Client: My target is a helix-turn-helix domain protein, and the site spans parts of its helices and a nearby stretch of strand and loop.

The target sequence is: MAEIGNDKWISIDEAAEYLGVKPGTIRDWIRKGKDIPAHKIGKQWKFKCSELDNWVSSGKSAMD

My starting minibinder, 85 residues long, is: SPEAEAARVVNALLERFSINDLYDILDNVLYAKGMGISAEAAAKLFSSPEEREALRFLYNNYSIKEHERMMPVLDAVHEARKALQ

Predicted starting complex, target first:
Amino acid sequence: MAEIGNDKWISIDEAAEYLGVKPGTIRDWIRKGKDIPAHKIGKQWKFKCSELDNWVSSGKSAMD
Amino acid sequence: SPEAEAARVVNALLERFSINDLYDILDNVLYAKGMGISAEAAAKLFSSPEEREALRFLYNNYSIKEHERMMPVLDAVHEARKALQ
């Protein structure tokens, strides 16, 4: 059972705020195959902060 | 020009849809075309008939590259509207 608010699904806008980038940057990363851990839930992209942290720490956020 | 056409399409759609609804539509058109998902299957994700019609129209009438040109236009409009708050 997850802790309240710790690893919930967040929107593109929330992910952008979390990472300190514009939402358009996240959409660009998805479109250009930067391997950002984006999950399609219904019609929307959703993220987990823990996965974003791992993705940044792995150096994949700086790769093209 | 391709850039002018992208701007014309985005601006026309913004007369009918909110920025967030238009992002949902465009995100899903691009995803569906890239994954080989039909326009009809992608449209089922939307409850609004107007959104379904817009999705099918966009899917059937513009290429992936043309859709990719629309995204920066919508991004620019979104940023401009945020600056007015």
């Amino acid at each position: 059972m997850a802790e309240i608010g710790n690893d919930k699904w967040i929107s593109i806008d929330e992910a952008a705020e979390y990472l300190g980038v514009k939402p358009g940057t996240i959409r660009d990363w998805i479109r250009k195959g930067k391997d950002i851990p984006a999950h399609k839930i219904g019609k929307q992209w959703k993220f987990k902060c823990s996965e974003l942290d791992n993705w940044v720490s792995s150096g994949k956020s700086a790769m093209d | 020009s391709p850039e002018a056409e992208a701007a014309r399409v985005v601006n026309a759609l913004l007369e009918r849809f909110s920025i967030n609804d238009l992002y949902d539509i465009l995100d899903n058109v691009l995803y569906a075309k890239g994954m080989g998902i039909s326009a009809e299957a992608a449209a089922k994700l939307f409850s609004s008939p107007e959104e379904r019609e817009a999705l099918r129209f966009l899917y059937n009438n513009y290429s992936i590259k043309e859709h990719e040109r629309m995204m920066p236009v919508l991004d620019a409009v979104h940023e401009a509207r945020k600056a007015l708050q």

How do they meet?

Consultant: Mainly through the binder's helix 2. Its Tyr23 and Asp27 meet target Arg27, while its Asn28 and Tyr31 face the target's Lys40 to Trp45 stretch. Binder helices 3 and 5 add further contacts. Every structure and outcome here is a computed prediction, not a measurement.

Client: What happens with binder tyrosine 31 to lysine and aspartate 75 to glutamine?

Consultant: Expect a much weaker binder. Tyr31 rests against target Lys40 and Trp45, while Asp75 only grazes the target. The variant cannot be placed reliably; losing the ring and putting a positive charge beside Lys40 may both hurt.

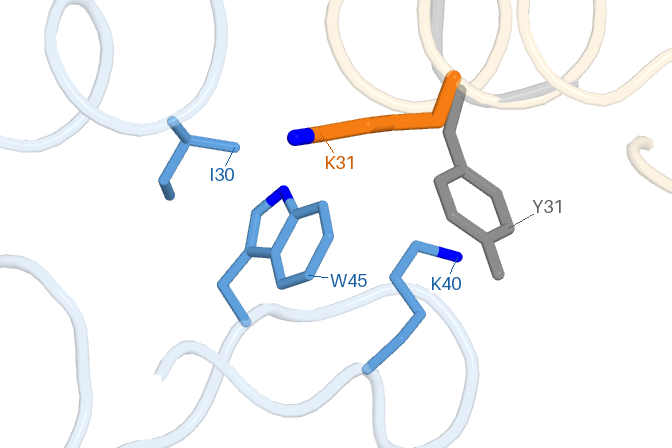
Tyrosine 31 to lysine is overlaid on the starting pose near target Lys40 and Trp45, with the old side chain gray, the new orange and target residues blue. In every panel, a dashed line is a polar contact in that particular model; the text counts only contacts that most of the models share.

Client: And aspartate 27 to valine with asparagine 28 to arginine?

Consultant: This too is predicted to bind much more weakly, with no dependable pose. Valine cannot keep Asp27's salt bridge to target Arg27. Asn28 hydrogen-bonds to target Lys40 and the Lys43 backbone, where a long, positive arginine probably fits poorly.

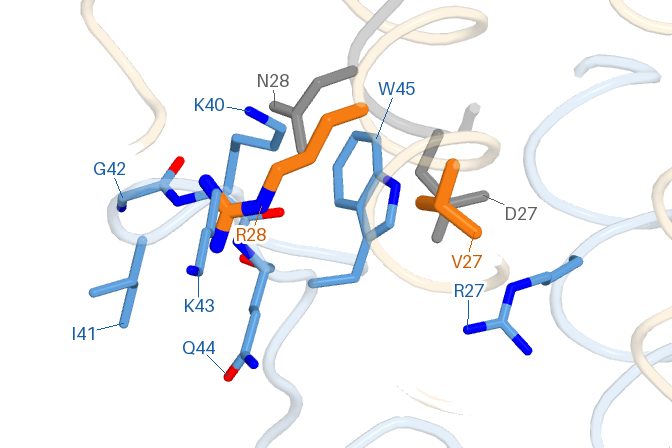
Aspartate 27 to valine and asparagine 28 to arginine are overlaid near target Arg27, Lys40 and Lys43.

Client: What about tyrosine 23 to arginine and tyrosine 31 to aspartate?

Consultant: The design is expected to be a weaker binder, and its placement is uncertain. Two contacting rings go at once, and the new Arg23 may repel target Arg27.

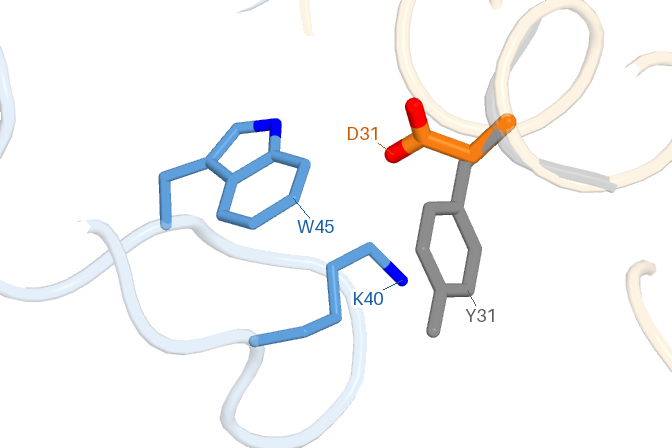
Tyrosine 31 to aspartate is overlaid near target Lys40 and Trp45.

Client: How about tyrosine 23 to phenylalanine, leucine 30 to phenylalanine and methionine 71 to serine?

Consultant: That is expected to be a stronger binder, and becomes the incumbent, the design on which further replacements are made. Phe23 still lies against target Arg27. On helix 2, Phe30 rests on target Arg31, which leucine only brushes; on helix 5, Ser71 hydrogen-bonds to that arginine in place of methionine's packing. Rings suit arginine's flat face and hydroxyls its edge, but no single replacement can take the credit.

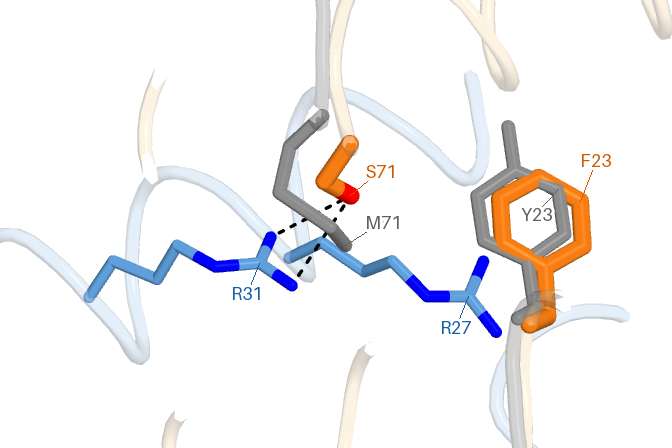
Methionine 71 to serine and tyrosine 23 to phenylalanine appear with target Arg27 and Arg31.

Client: Next, aspartate 27 to methionine, asparagine 28 to glutamine, serine 71 to phenylalanine and aspartate 75 to serine?

Consultant: Predicted binding is far weaker, without a trustworthy pose. The salt bridge to target Arg27 and the hydroxyl serving target Arg31 are removed, and the longer glutamine may miss Asn28's hydrogen bonds.

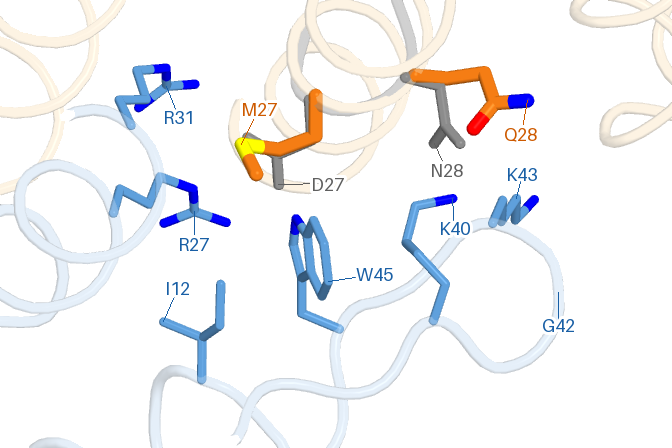
Aspartate 27 to methionine and asparagine 28 to glutamine are overlaid near target Arg27, Lys40 and Lys43.

Client: What of aspartate 24 to glutamine, leucine 45 to aspartate and glutamate 79 to valine?

Consultant: A much weaker binder is expected, with its position unresolved. In the incumbent, Asp24 touches target Lys43, and Leu45 on helix 3 covers target Gly42 and Lys43. Aspartate may be a poor substitute for that nonpolar cover, even near a lysine. Binder Glu79 hardly reaches the target.

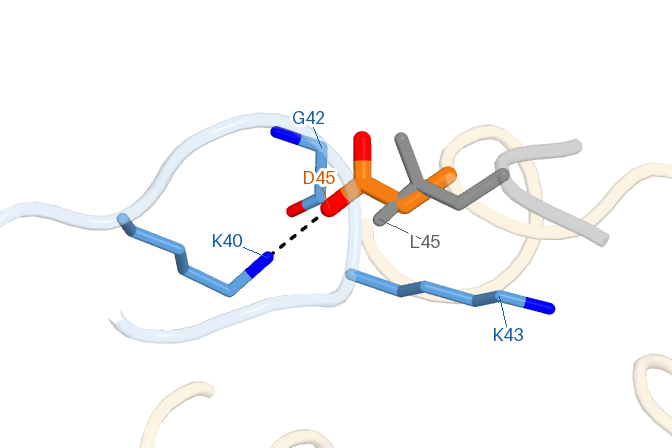
Leucine 45 to aspartate appears with target Lys40, Gly42 and Lys43.

Client: And phenylalanine 46 to leucine, serine 71 to alanine and glutamate 79 to arginine?

Consultant: The prediction is much weaker binding and no settled arrangement. Phe46, in a binder loop, leans on target Lys43, which leucine may cover less well. Alanine also lacks the hydroxyl that bonds to target Arg31.

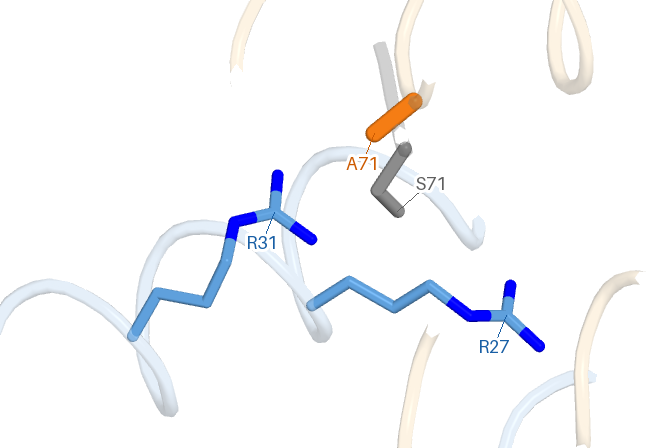
Serine 71 to alanine appears with target Arg27 and Arg31.

Client: Suppose the step is aspartate 27 to serine with phenylalanine 46 to arginine?

Consultant: Then expect a far weaker binder. No reliable complex emerges, but removing an acid beside target Arg27 while adding a base beside target Lys43 plausibly spoils the charge match.

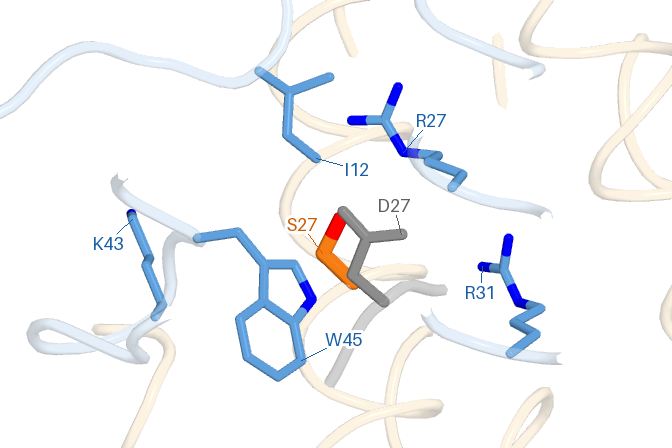
Aspartate 27 to serine is overlaid near target Arg27, Arg31 and Trp45.

Client: What about asparagine 28 to isoleucine, phenylalanine 30 to tryptophan, leucine 45 to glutamate and glutamate 51 to glutamine?

Consultant: Modelled binding is much weaker, and the docking is uncertain. Isoleucine's side chain cannot make Asn28's hydrogen bonds, and glutamate puts charge where Leu45 covers the target's loop. With four replacements, the cause stays open.

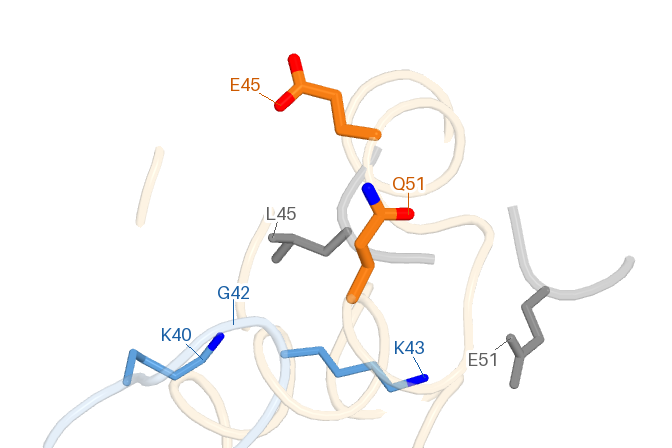
Leucine 45 to glutamate and glutamate 51 to glutamine are overlaid near target Lys40, Gly42 and Lys43.

Client: And valine 29 to alanine, phenylalanine 30 to leucine and serine 71 to methionine?

Consultant: This is expected to be a weaker binder. Leu30 and Met71 both touch target Arg31, but the ring and hydrogen bond are gone, and binder Asp27 loses contact with target Trp45. Position 29 makes no lasting contact either way, which suggests that Phe30, Ser71 or both matter.

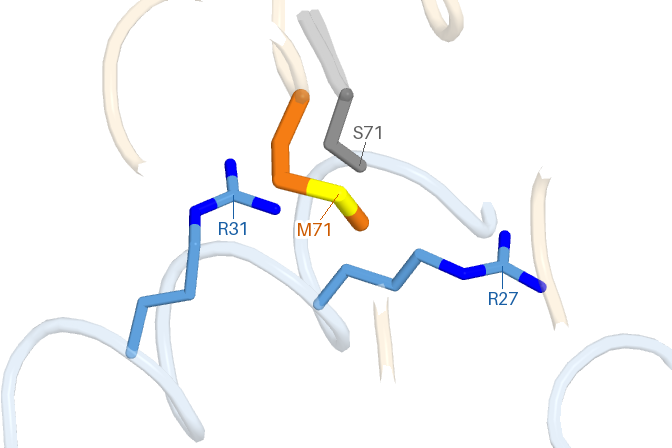
Serine 71 to methionine appears with target Arg27 and Arg31.

Client: How do tyrosine 31 to tryptophan and proline 72 to lysine fare?

Consultant: They yield a predicted stronger binder, the new incumbent. Trp31 keeps the contacts with target Lys40 and Trp45 using a larger ring. Lys72 just reaches target Asp28 and Arg31, where proline has no regular contact, and removing proline may steady helix 5. Binder Glu68 also comes against target Arg31, while binder Asp27 leaves target Trp45. Either replacement could explain the gain.

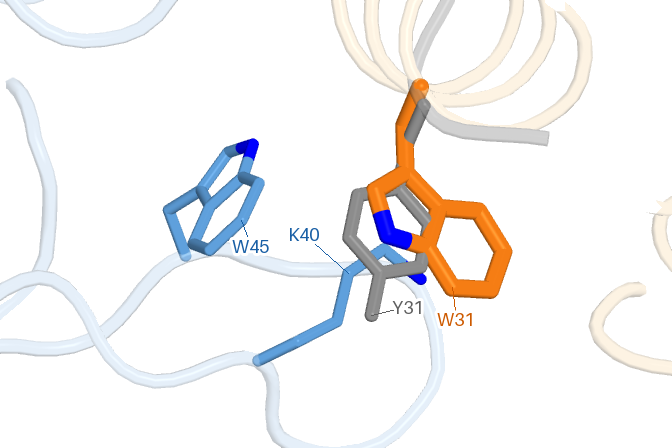
Tyrosine 31 to tryptophan appears with target Lys40 and Trp45.

Client: Then glutamate 15 to arginine and tryptophan 31 to aspartate?

Consultant: Much weaker binding is expected, with no clear pose. Glu15, on helix 1, has no stable target contact, so losing the ring against target Lys40 and Trp45 is a tempting explanation, though this step does not isolate it.

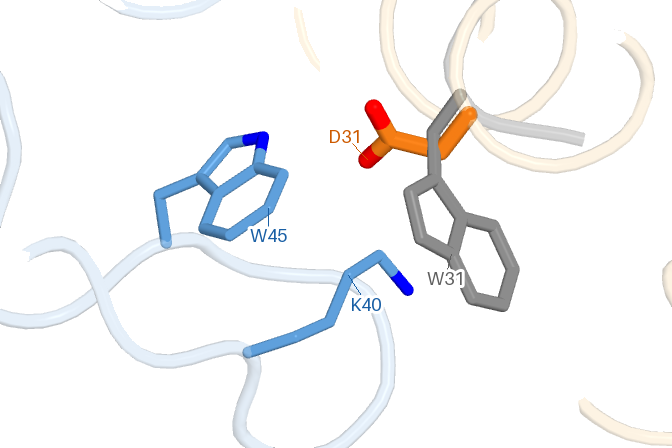
Tryptophan 31 to aspartate is overlaid near target Lys40 and Trp45.

Client: What about tryptophan 31 to aspartate with methionine 35 to leucine and glutamate 68 to aspartate?

Consultant: Again the forecast is a far weaker binder that cannot be placed reliably. Besides removing the ring, this shortens binder Glu68, which touches target Arg31 but sits near the like-charged target Asp28. Binder Met35 has no consistent target partner.

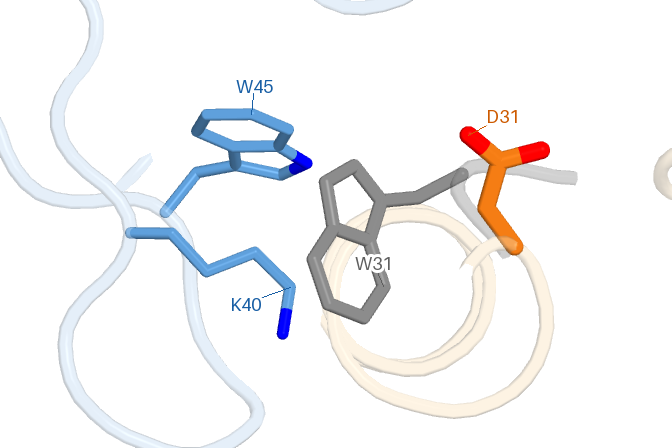
Tryptophan 31 to aspartate is laid onto the incumbent's pose beside target Lys40 and Trp45.

Client: And asparagine 20 to serine, tryptophan 31 to aspartate, histidine 67 to leucine and glutamate 68 to aspartate?

Consultant: This combination is expected to be a stronger binder and becomes the incumbent. Asp31 forms a salt bridge with target Lys40 while still touching Trp45, and binder Asp27 gains a bridge to target Arg31. Binder Leu45 lets go of target Gly42, and Asp68 leaves target Arg31 but stays near Asp28.

The new charge pairs plausibly help, yet Asp31 also appears in three losing designs. Binder positions 20 and 67 hold no steady contact before or after, so the contacts do not explain why this combination succeeds.

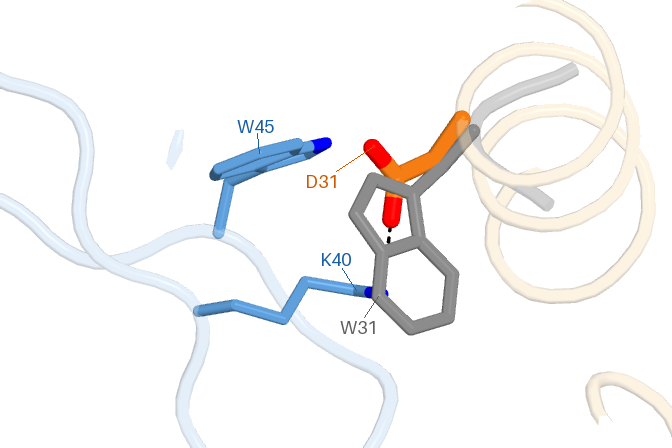
Tryptophan 31 to aspartate appears with target Lys40 and Trp45.

Client: What follows from phenylalanine 23 to histidine, phenylalanine 30 to tyrosine and aspartate 75 to histidine?

Consultant: A much weaker binder, by prediction, with an unresolved pose. The phenylalanines lie against target Arg27 and Arg31, where more polar rings may fit less well. Asp75 only skims target Gly24 and Arg27, though its charge could matter.

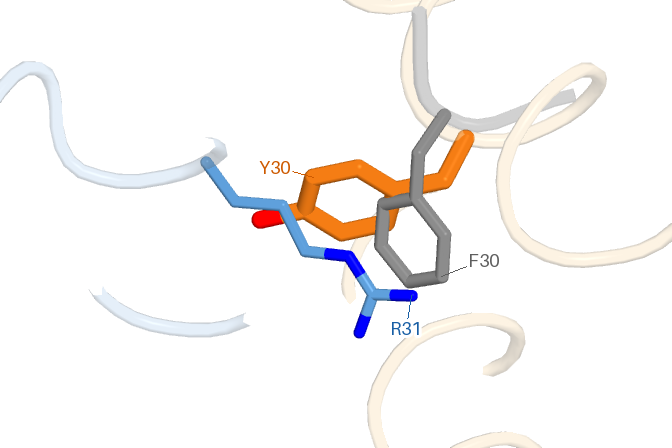
Phenylalanine 30 to tyrosine is overlaid near target Arg31.

Client: And phenylalanine 23 to tyrosine with aspartate 24 to glycine?

Consultant: Expected binding is far weaker. Tyr23 still meets target Arg27, but Gly24 loses aspartate's hydrogen bond to target Gln44 and merely grazes Lys43. Binder Asn28 stops packing against that lysine, although binder Glu51 gains a salt bridge to it. Glycine, which can also loosen a helix, seems the likelier cause.

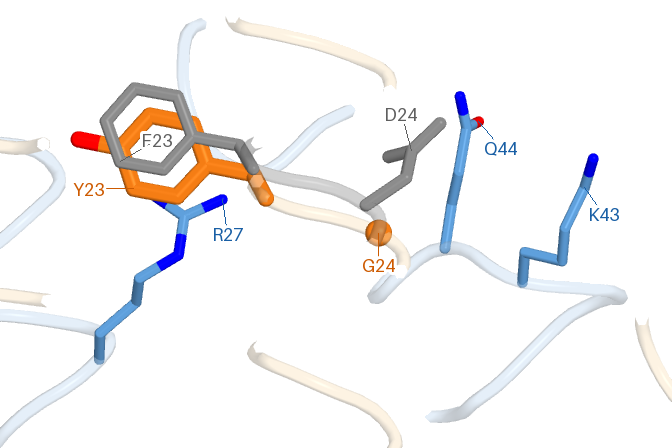
Phenylalanine 23 to tyrosine and aspartate 24 to glycine appear with target Arg27, Lys43 and Gln44.

Client: How about aspartate 27 to glutamate, aspartate 31 to alanine and aspartate 75 to tyrosine?

Consultant: That is expected to be a much weaker binder, lacking a dependable pose. Alanine cannot bridge to target Lys40, and glutamate's extra length may upset the pairing with target Arg27 and Arg31. Tyrosine adds bulk at the interface's edge.

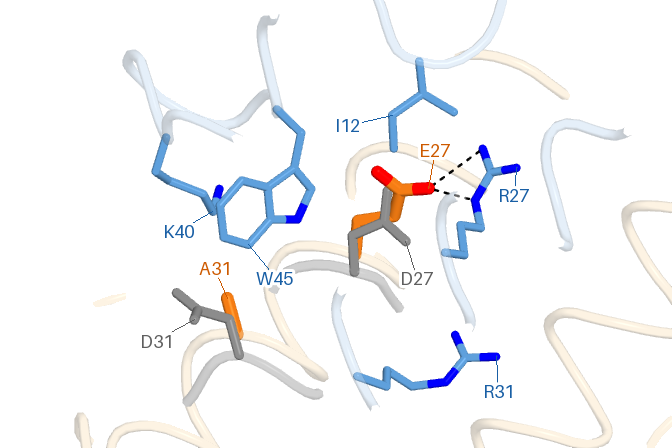
Aspartate 27 to glutamate and aspartate 31 to alanine are overlaid near target Arg27, Arg31 and Lys40.

Client: Which design comes out best?

Consultant: The incumbent from the fourteenth step, expected to be a much stronger binder than the start, with a confidently modelled interface. It carries Ser20, Phe23, Phe30, Asp31, Leu67, Asp68, Ser71 and Lys72.

Its sequence is: SPEAEAARVVNALLERFSISDLFDILDNVFDAKGMGISAEAAAKLFSSPEEREALRFLYNNYSIKELDRMSKVLDAVHEARKALQ

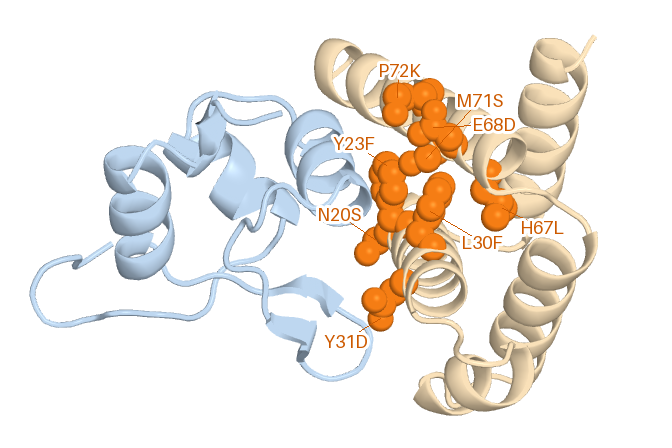
The final complex shows the target in pale blue and the binder in pale orange, with side chains that differ from the start as orange spheres.

Client: So what does this target want from a binder?

Consultant: The predictions favor short acidic and polar side chains on helix 2, facing a largely positive site. Binder Asp27 pairs with target Arg27 and Arg31, Asp24 bonds to target Gln44, and Asn28 bonds to target Lys40 and the Lys43 backbone. Position 31, against target Lys40 and Trp45, takes an aromatic ring or, in only one of the combinations tried, aspartate.

Around these, they favor phenylalanines at 23 and 30 against the target's arginines, and nonpolar Leu45 and Phe46 against target Lys43. Helix 5 supplies Ser71's small hydroxyl for target Arg31 and Lys72 for a salt bridge to target Asp28.

They disfavor designs that replace binder Asp24, Asp27 or Asn28, add positive charge at 23, 28, 31 or 46, or put an acid at 45. Every step combines replacements, so these preferences are inferred from groups of changes.